Biochemist: Which surface of 5-hydroxymethyl-dUMP N-hydrolase does this minibinder cover?

The target is: MAAAMVPGRSESWERGEPGRPALYFCGSIRGGREDRTLYERIVSRLRRFGTVLTEHVAAAELGARGEEAAGGDRLIHEQDLEWLQQADVVVAEVTQPSLGVGYELGRAVAFNKRILCLFRPQSGRVLSAMIRGAADGSRFQVWDYEEGEVEALLDRYFEADPPGQVAASPDPTT

The starting binder is: QKEYSAEEREDAREYLLFLIRQALREGLEDEEDREEMKEIFYEQAEKAGGDLFELADIFWEIVEERRQ

Modelled complex:
């Protein structure tokens, strides 16, 4: 059976739907099993609000990295920045400290992205002042939450500040 | 009837791709974490179908090469 690609989200965007925003989600996988299952819920929920930009990893890109270890890091970094530049909204789960997430947030600020950071105080961790202090209540938001609330929190964020406003100039029909 | 709906397959695909990206960025240092992540990768690849098994295989070859 041919492995023909079934039309995906990109086609649904192009077919005249209201502008579906591009969403970039990141979070550290070093926080253990509970964080990983929480990320599954977050990714699934974000797909209701836009296209999650994690689907562009290709087997060929992975293969090239396996042949050139040093080139692998450069490729990972370059792809990450391209996704950040494409994103309309960057969502970061910041409970588990991560140099990579912190770096991405810094670059996202420089790209003037809308940013939502999600933090769980019940973890017992203290969020870095470099992240919490960046919150301005507008383009950079830090929302505290508990695990059972994450879907409702995402619903509230996207209802209060719909990203389609950024991507959907209602079109100039002019 | 399929074992998984189209939406369930796409959810699994997106989650697996997210995990691959995060693991590539951070590495997988702990042996127990690697074993658990491997189980998750292949569980999601089974749900997603298509070429995701190939992606998972390639990823784990890279992980093994980097441990050497």
């Amino acid at each position: 059976m041919a492995a023909a690609m079934v039309p995906g989200r990109s086609e649904s965007w192009e077919r005249g739907e209201p502008g579906r925003p591009a969403l970039y989600f990141c979070g550290s996988i070093r926080g253990g099993r509970e964080d990983r299952t929480l990320y599954e819920r977050i990714v699934s929920r974000l797909r209701r609000f836009g296209t999650v930009l994690t689907e562009h990893v290709a087997a060929a890109e992975l293969g090239a990295r396996g042949e050139e270890a040093a080139g692998g890091d450069r490729l990972i970094h370059e792809q990450d920045l391209e996704w950040l530049q494409q994103a309309d909204v960057v969502v970061a789960e910041v409970t588990q400290p991560s140099l990579g997430v912190g770096y991405e947030l810094g670059r996202a600020v420089a790209f003037n992205k809308r940013i939502l950071c999600l933090f769980r105080p019940q973890s017992g961790r203290v969020l870095s002042a470099m992240i919490r202090g960046a919150a301005d209540g507008s383009r950079f938001q830090v929302w505290d939450y508990e695990e059972g609330e994450v879907e409702a929190l995402l619903d509230r964020y996207f209802e209060a500040d719909p990203p389609g406003q950024v991507a959907a100039s209602p079109d100039p029909t002019t | 009837q399929k074992e998984y709906s189209a939406e369930e397959r796409e959810d699994a695909r997106e989650y697996l791709l997210f995990l691959i990206r995060q693991a590539l960025r951070e590495g997988l240092e702990d042996e127990e974490d690697r074993e658990e992540m491997k189980e998750i990768f292949y569980e999601q690849a089974e749900k997603a179908g298509g070429d995701l098994f190939e992606l998972a295989d390639i990823f784990w070859e890279i992980v093994e090469e980097r441990r050497q």

Structural biologist: Its first helix covers a hydrophobic patch around target Phe25, Tyr39 and Val43, bordered by charged residues and the loop from Gly27 to Arg30. All structures and binding outcomes here are computed, with no experimental test.

Biochemist: What does the first step, Asp11His/Leu17Tyr, do to the binder?

Structural biologist: Asp11 bonds with target Ser44 and Arg47, while Leu17 rests against target Thr54 and Glu55. The variant is predicted to bind worse. Tyr17 additionally reaches target Ala58, but His11 loses the hydrogen bond and salt bridge, which may cost more.

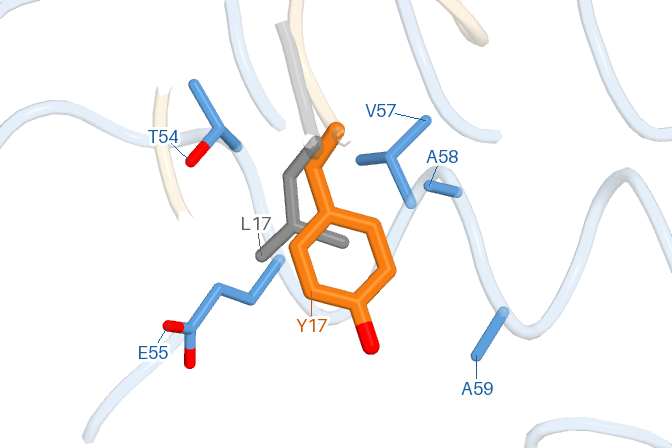
Binder Leu17Tyr near target Thr54, Glu55 and Ala58, with the old side chain gray, the new orange and target residues blue. Dashes in these pictures mark polar contacts in a single prediction; the description keeps to bonds found in a majority of the models.

Biochemist: And Leu28Phe/Glu65Asn?

Structural biologist: Leu28 grazes target Ile29; Glu65 has no lasting contact. This is expected to be a far weaker binder. No reliable placement emerges, so contacts cannot explain why.

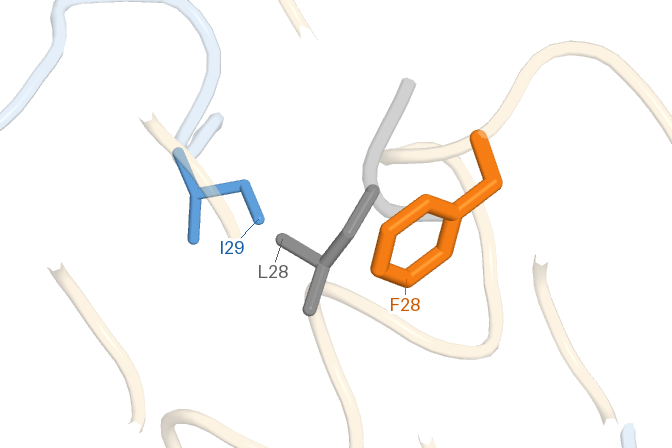
Binder Leu28Phe beside target Ile29.

Biochemist: What about Arg25Lys/Phe53Thr?

Structural biologist: Arg25 bonds with target Glu104 and the Gly100 backbone; Phe53 has no steady partner. The pair is predicted to bind better and becomes the current lead. Lys25 forms salt bridges with target Asp80 and Glu104 and hydrogen-bonds to Tyr24. Lysine's compact charged tip may fit this acidic site better, though Thr53, also off the interface, could contribute indirectly.

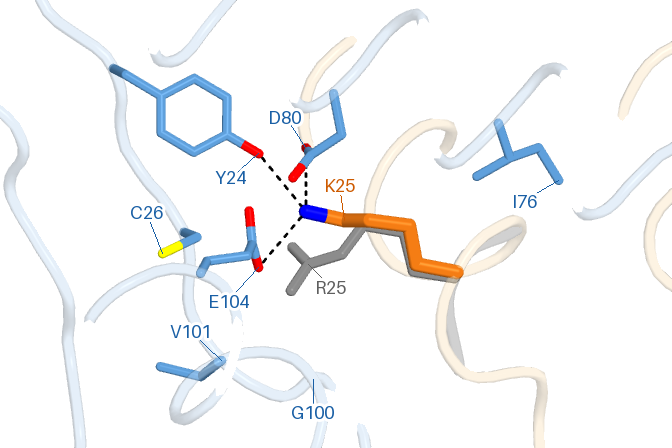
Binder Arg25Lys among target Tyr24, Asp80 and Glu104.

Biochemist: How does Tyr15Phe/Lys25Glu/Gln44Glu fare?

Structural biologist: Tyr15 meets target Tyr39, Glu40 and the Arg36 backbone, Lys25 holds the acidic site, and Gln44 brushes target Glu40. Predicted binding is far worse, and the binder shifts. Phe15 keeps its packing, but Glu25 faces target Asp80 and Glu104, and Glu44 faces target Glu40, suggesting charge repulsion.

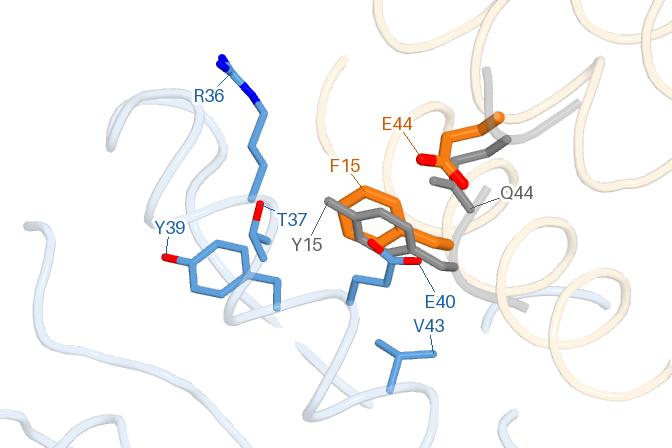
Binder Tyr15Phe/Gln44Glu near target Arg36, Tyr39 and Glu40.

Biochemist: What happens with Glu14Ile/Glu26Tyr/Gln44Val?

Structural biologist: Glu14 contacts target Arg47 and Thr54, Glu26 hydrogen-bonds to target Ser28, Ser98 and the loop backbone, and Gln44 skims target Glu40. A weaker binder is expected. Ile14 lies against target Arg47 and Glu55, Val44 loses contact, and Tyr26 turns toward target Glu104. Abandoning the loop's hydrogen bonds is a plausible cause.

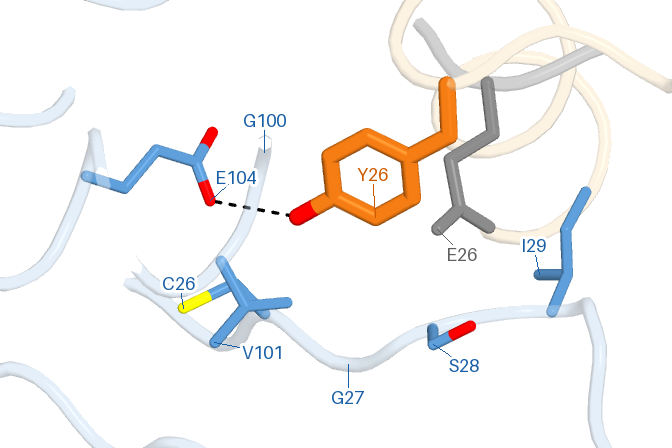
Binder Glu26Tyr near target Ser28, Ile29 and Glu104.

Biochemist: And Glu14Ala/Tyr15Phe/Ala56Val?

Structural biologist: Glu14 bonds to target Thr54 but sits near acidic Glu55, Tyr15 bonds to the target's Arg36 backbone, and Ala56 is off the interface. This design is predicted to bind better and becomes the current lead. Ala14 makes only light contact, Phe15 stays against target Tyr39 and Glu40, and Val56 has no partner. Relieved repulsion may help, but no replacement is isolated.

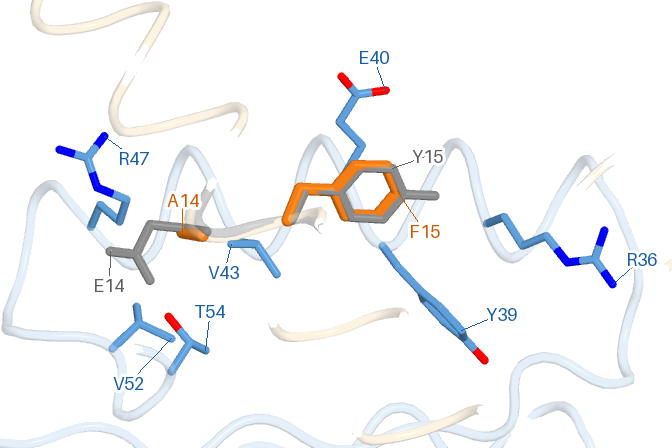
Binder Glu14Ala/Tyr15Phe near target Tyr39, Glu40, Arg47 and Thr54.

Biochemist: What does Asp11Asn/Ala23Gly do?

Structural biologist: Asp11 pairs with target Arg47; Ala23 just reaches target Ile29. Predicted binding is about the same, so the current lead stays. Gly23 remains peripheral, and Asn11 hydrogen-bonds to target Arg47, perhaps compensating for the salt bridge.

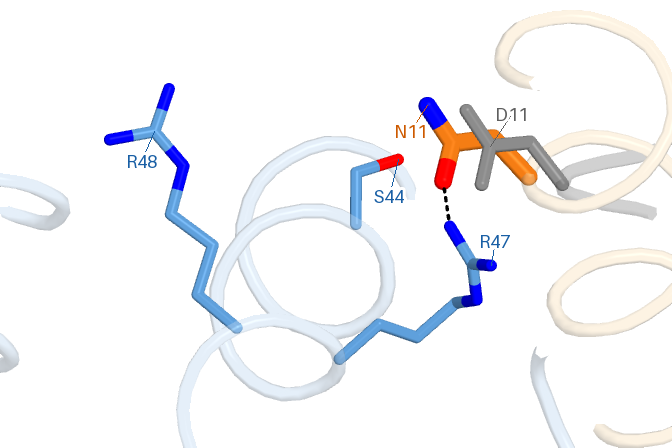
Binder Asp11Asn beside target Ser44 and Arg47.

Biochemist: How about Phe15Pro/Arg66Leu?

Structural biologist: Phe15 lies against target Tyr39 and Glu40; Arg66 skims the target around Asp73. The result is expected to be a much weaker binder. Pro15 contacts target Glu40, Val43 and Ser44 but not Tyr39, and Leu66 disengages. Proline, lacking a backbone hydrogen-bond donor, probably also strains the main binding helix.

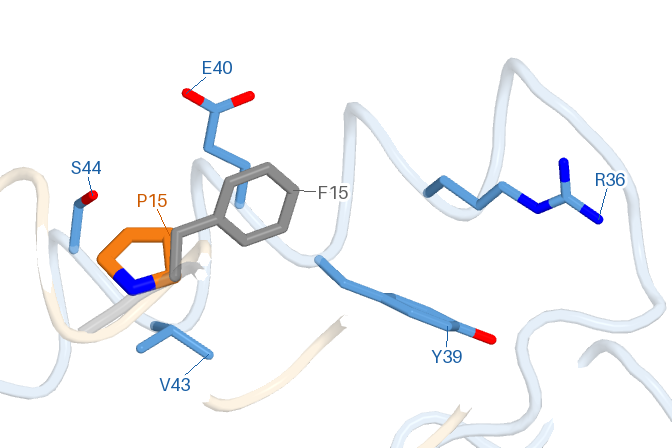
Binder Phe15Pro near target Tyr39, Glu40 and Val43.

Biochemist: And the step with Asp11Tyr/Arg66Thr?

Structural biologist: Asp11 has its salt bridge to target Arg47, and Arg66 its glancing contacts. This one is predicted to bind worse. Thr66 loses touch, while Tyr11 merely leans on target Ser44 and Arg47. As with histidine, packing seems a poor substitute for a polar bond.

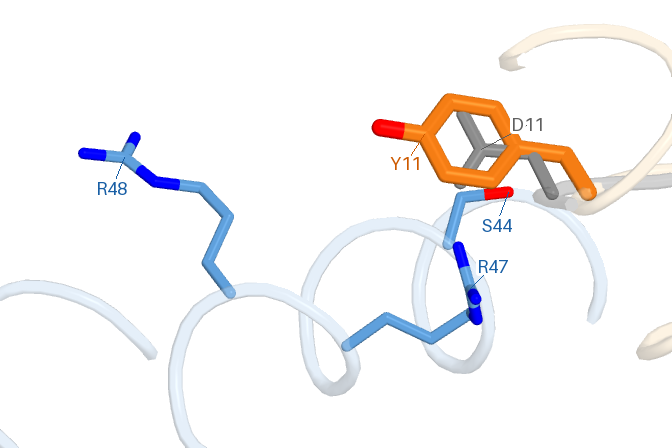
Binder Asp11Tyr beside target Ser44 and Arg47.

Biochemist: What comes of Arg21Ile/Met37Trp/Gln44Lys?

Structural biologist: Arg21 contacts target Tyr24 and Trp83, Met37 meets target Arg36, and Gln44 borders target Glu40. Little change in binding is expected, and the current lead stands. Ile21 loses a hydrogen bond to target Tyr24, Trp37 adds target Ile29, and Lys44 pairs with target Glu40. Gains and losses may cancel.

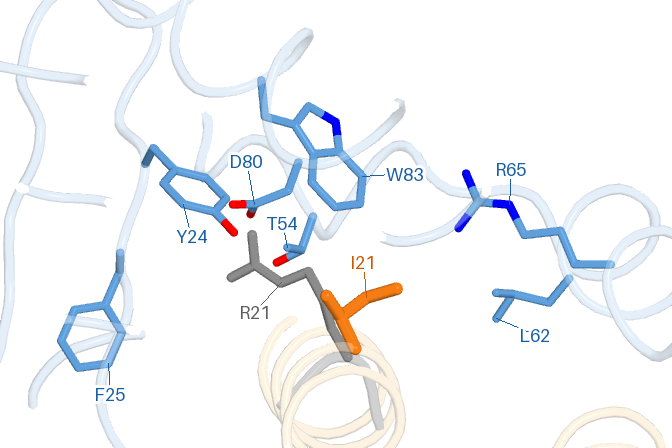
Binder Arg21Ile among target Tyr24, Thr54 and Trp83.

Biochemist: What about Phe15Leu/Glu26Tyr/Arg66Tyr?

Structural biologist: Phe15 covers target Tyr39 and Glu40, Glu26 grips the target loop, and Arg66 lies near target Asp73. The combination is predicted to bind far worse. Leu15 keeps the same neighbors and Tyr66 finds target Ala70, but Tyr26 trades the loop's hydrogen bonds for bonding to target Glu104, probably a poor exchange.

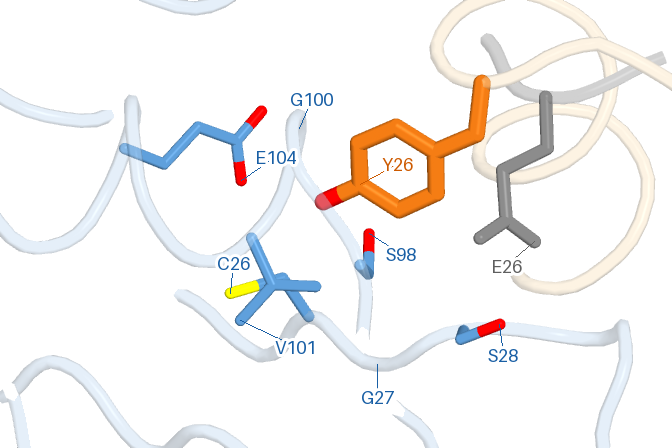
Binder Glu26Tyr near target Ser28, Ser98 and Glu104.

Biochemist: And Phe18Gly/Glu29Leu/Asp33Gly?

Structural biologist: Phe18 fills the hydrophobic patch, while Glu29 and Asp33 pair with target Arg30 and Arg36, respectively. A far weaker binder is expected, and it sits differently. None of the new residues holds a contact. Lost packing, lost salt bridges and glycine's tendency to loosen helices could all contribute.

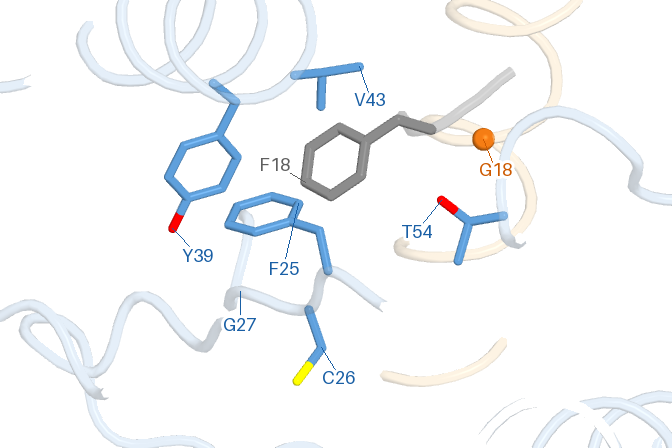
Binder Phe18Gly among target Phe25, Cys26, Tyr39 and Val43.

Biochemist: How does Ala14His/Met37Tyr compare?

Structural biologist: Ala14 lightly contacts target Val43, Arg47 and Thr54; Met37 rests on target Arg36. It is predicted to bind about equally well and is not kept. His14 hydrogen-bonds to target Arg47 and Glu55, and Tyr37 to the target's Ile29 backbone. These bonds may only repay the cost of displacing water.

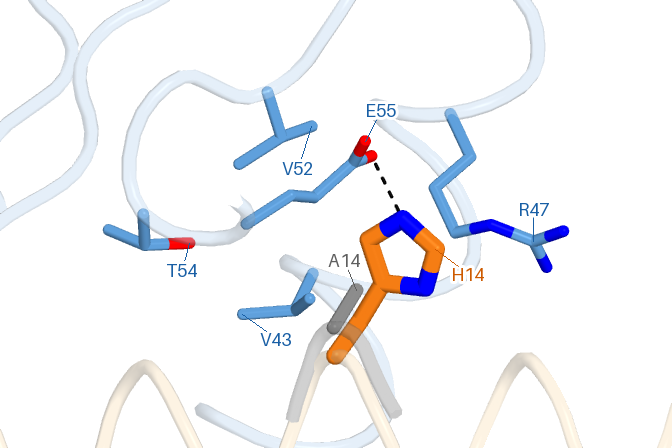
Binder Ala14His near target Arg47 and Glu55.

Biochemist: What does Glu26Tyr/Ile58Thr give?

Structural biologist: Glu26 bonds with the target loop and Ser98; Ile58 grazes target Gly63. The variant is predicted to bind worse. Thr58 stays marginal. Tyr26 keeps the backbone bond to target Arg30 and reaches Glu104, but that apparently cannot replace the carboxylate's hydrogen bonds.

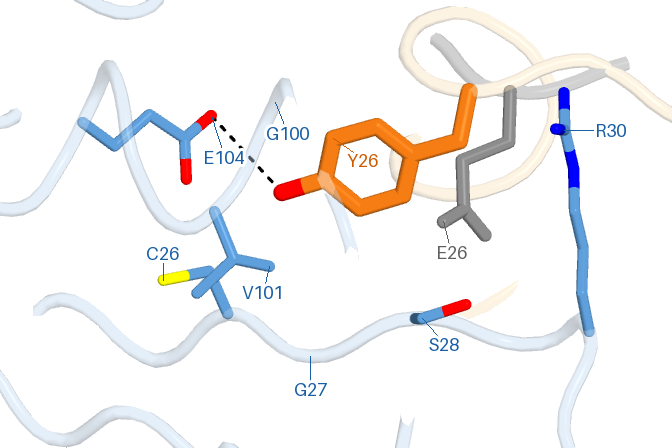
Binder Glu26Tyr near target Ser28, Arg30 and Glu104.

Biochemist: And Glu7Asp/Phe15Leu?

Structural biologist: Glu7 brushes target Arg47, and Phe15 spans target Tyr39 and Glu40. This is expected to be a weaker binder. Asp7 keeps the faint contact, while Leu15 loses target Tyr39, suggesting that an aromatic ring covers this surface better.

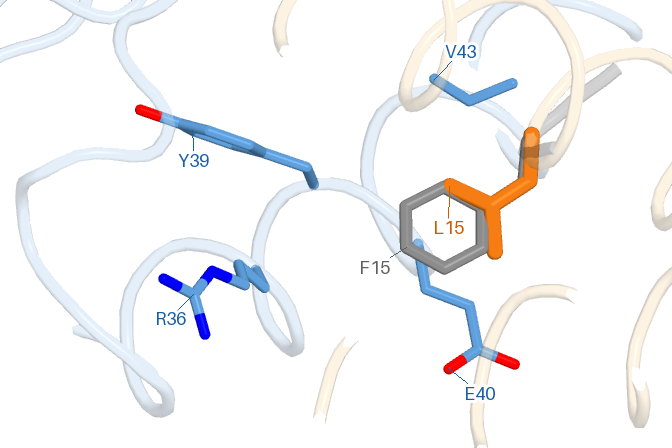
Binder Phe15Leu beside target Tyr39 and Glu40.

Biochemist: What happens with Phe15Tyr/Glu29Ile/Ile58Leu?

Structural biologist: Phe15 has that same packing, Glu29 pairs with target Arg30, and Ile58 borders target Gly63. Predicted binding is much worse, with the binder displaced. Tyr15 bonds to the target backbone at Arg36 and Glu40, while Ile29 and Leu58 lose contact. Since the starting binder accommodates Tyr15, the missing salt bridge is the likelier cause.

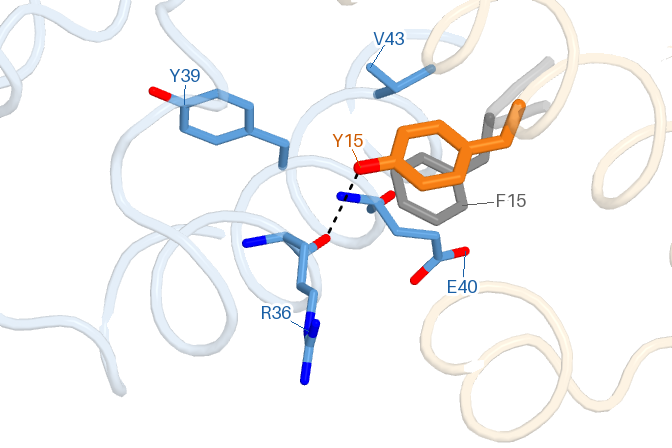
Binder Phe15Tyr near target Arg36, Tyr39 and Glu40.

Biochemist: How about Phe15Leu/Glu26Tyr?

Structural biologist: Phe15 sits against target Tyr39 and Glu40, and Glu26 holds the target loop. The pair is predicted to bind far worse. Leu15 retains those neighbors, but Tyr26 again swings toward target Glu104. Lost loop bonds and a smaller packing surface probably add up, even with binder Arg66 intact.

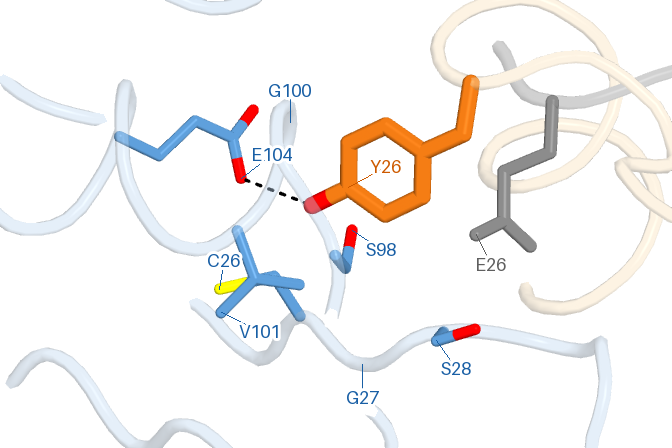
Binder Glu26Tyr among target Ser28, Ser98, Val101 and Glu104.

Biochemist: Which design comes out best overall?

Structural biologist: The current lead, carrying Glu14Ala/Tyr15Phe/Arg25Lys/Phe53Thr/Ala56Val, is predicted to bind far better than the start, with a confidently modeled interface.

Its sequence is: QKEYSAEEREDARAFLLFLIRQALKEGLEDEEDREEMKEIFYEQAEKAGGDLTELVDIFWEIVEERRQ

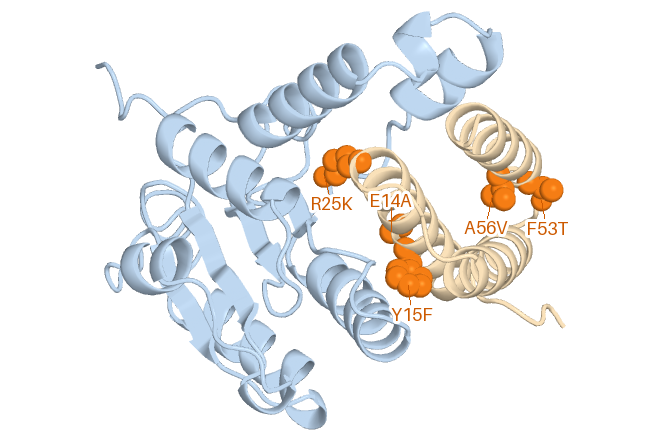
The whole final complex, with the target pale blue, the binder pale orange and side chains that differ from the start as orange spheres.

Biochemist: So what does this target want from a binder?

Structural biologist: Because replacements come in groups, individual preferences are inferences. The predictions favor an intact first helix with aromatic side chains at binder positions 15 and 18, over target Tyr39 and the hydrophobic patch. They favor binder Lys25 between target Asp80 and Glu104, and binder Glu26 bonding to target Ser28, Ser98 and the loop backbone. At the edges, acidic binder residues 29 and 33 complement target Arg30 and Arg36, aspartate or asparagine at binder position 11 suits target Arg47, and alanine suffices at binder position 14.

They disfavor placing acids opposite the target's acids, putting proline or glycine in place of the aromatic anchors, and trading the polar bonds at binder positions 11, 26 or 29 for bulk or hydrophobicity.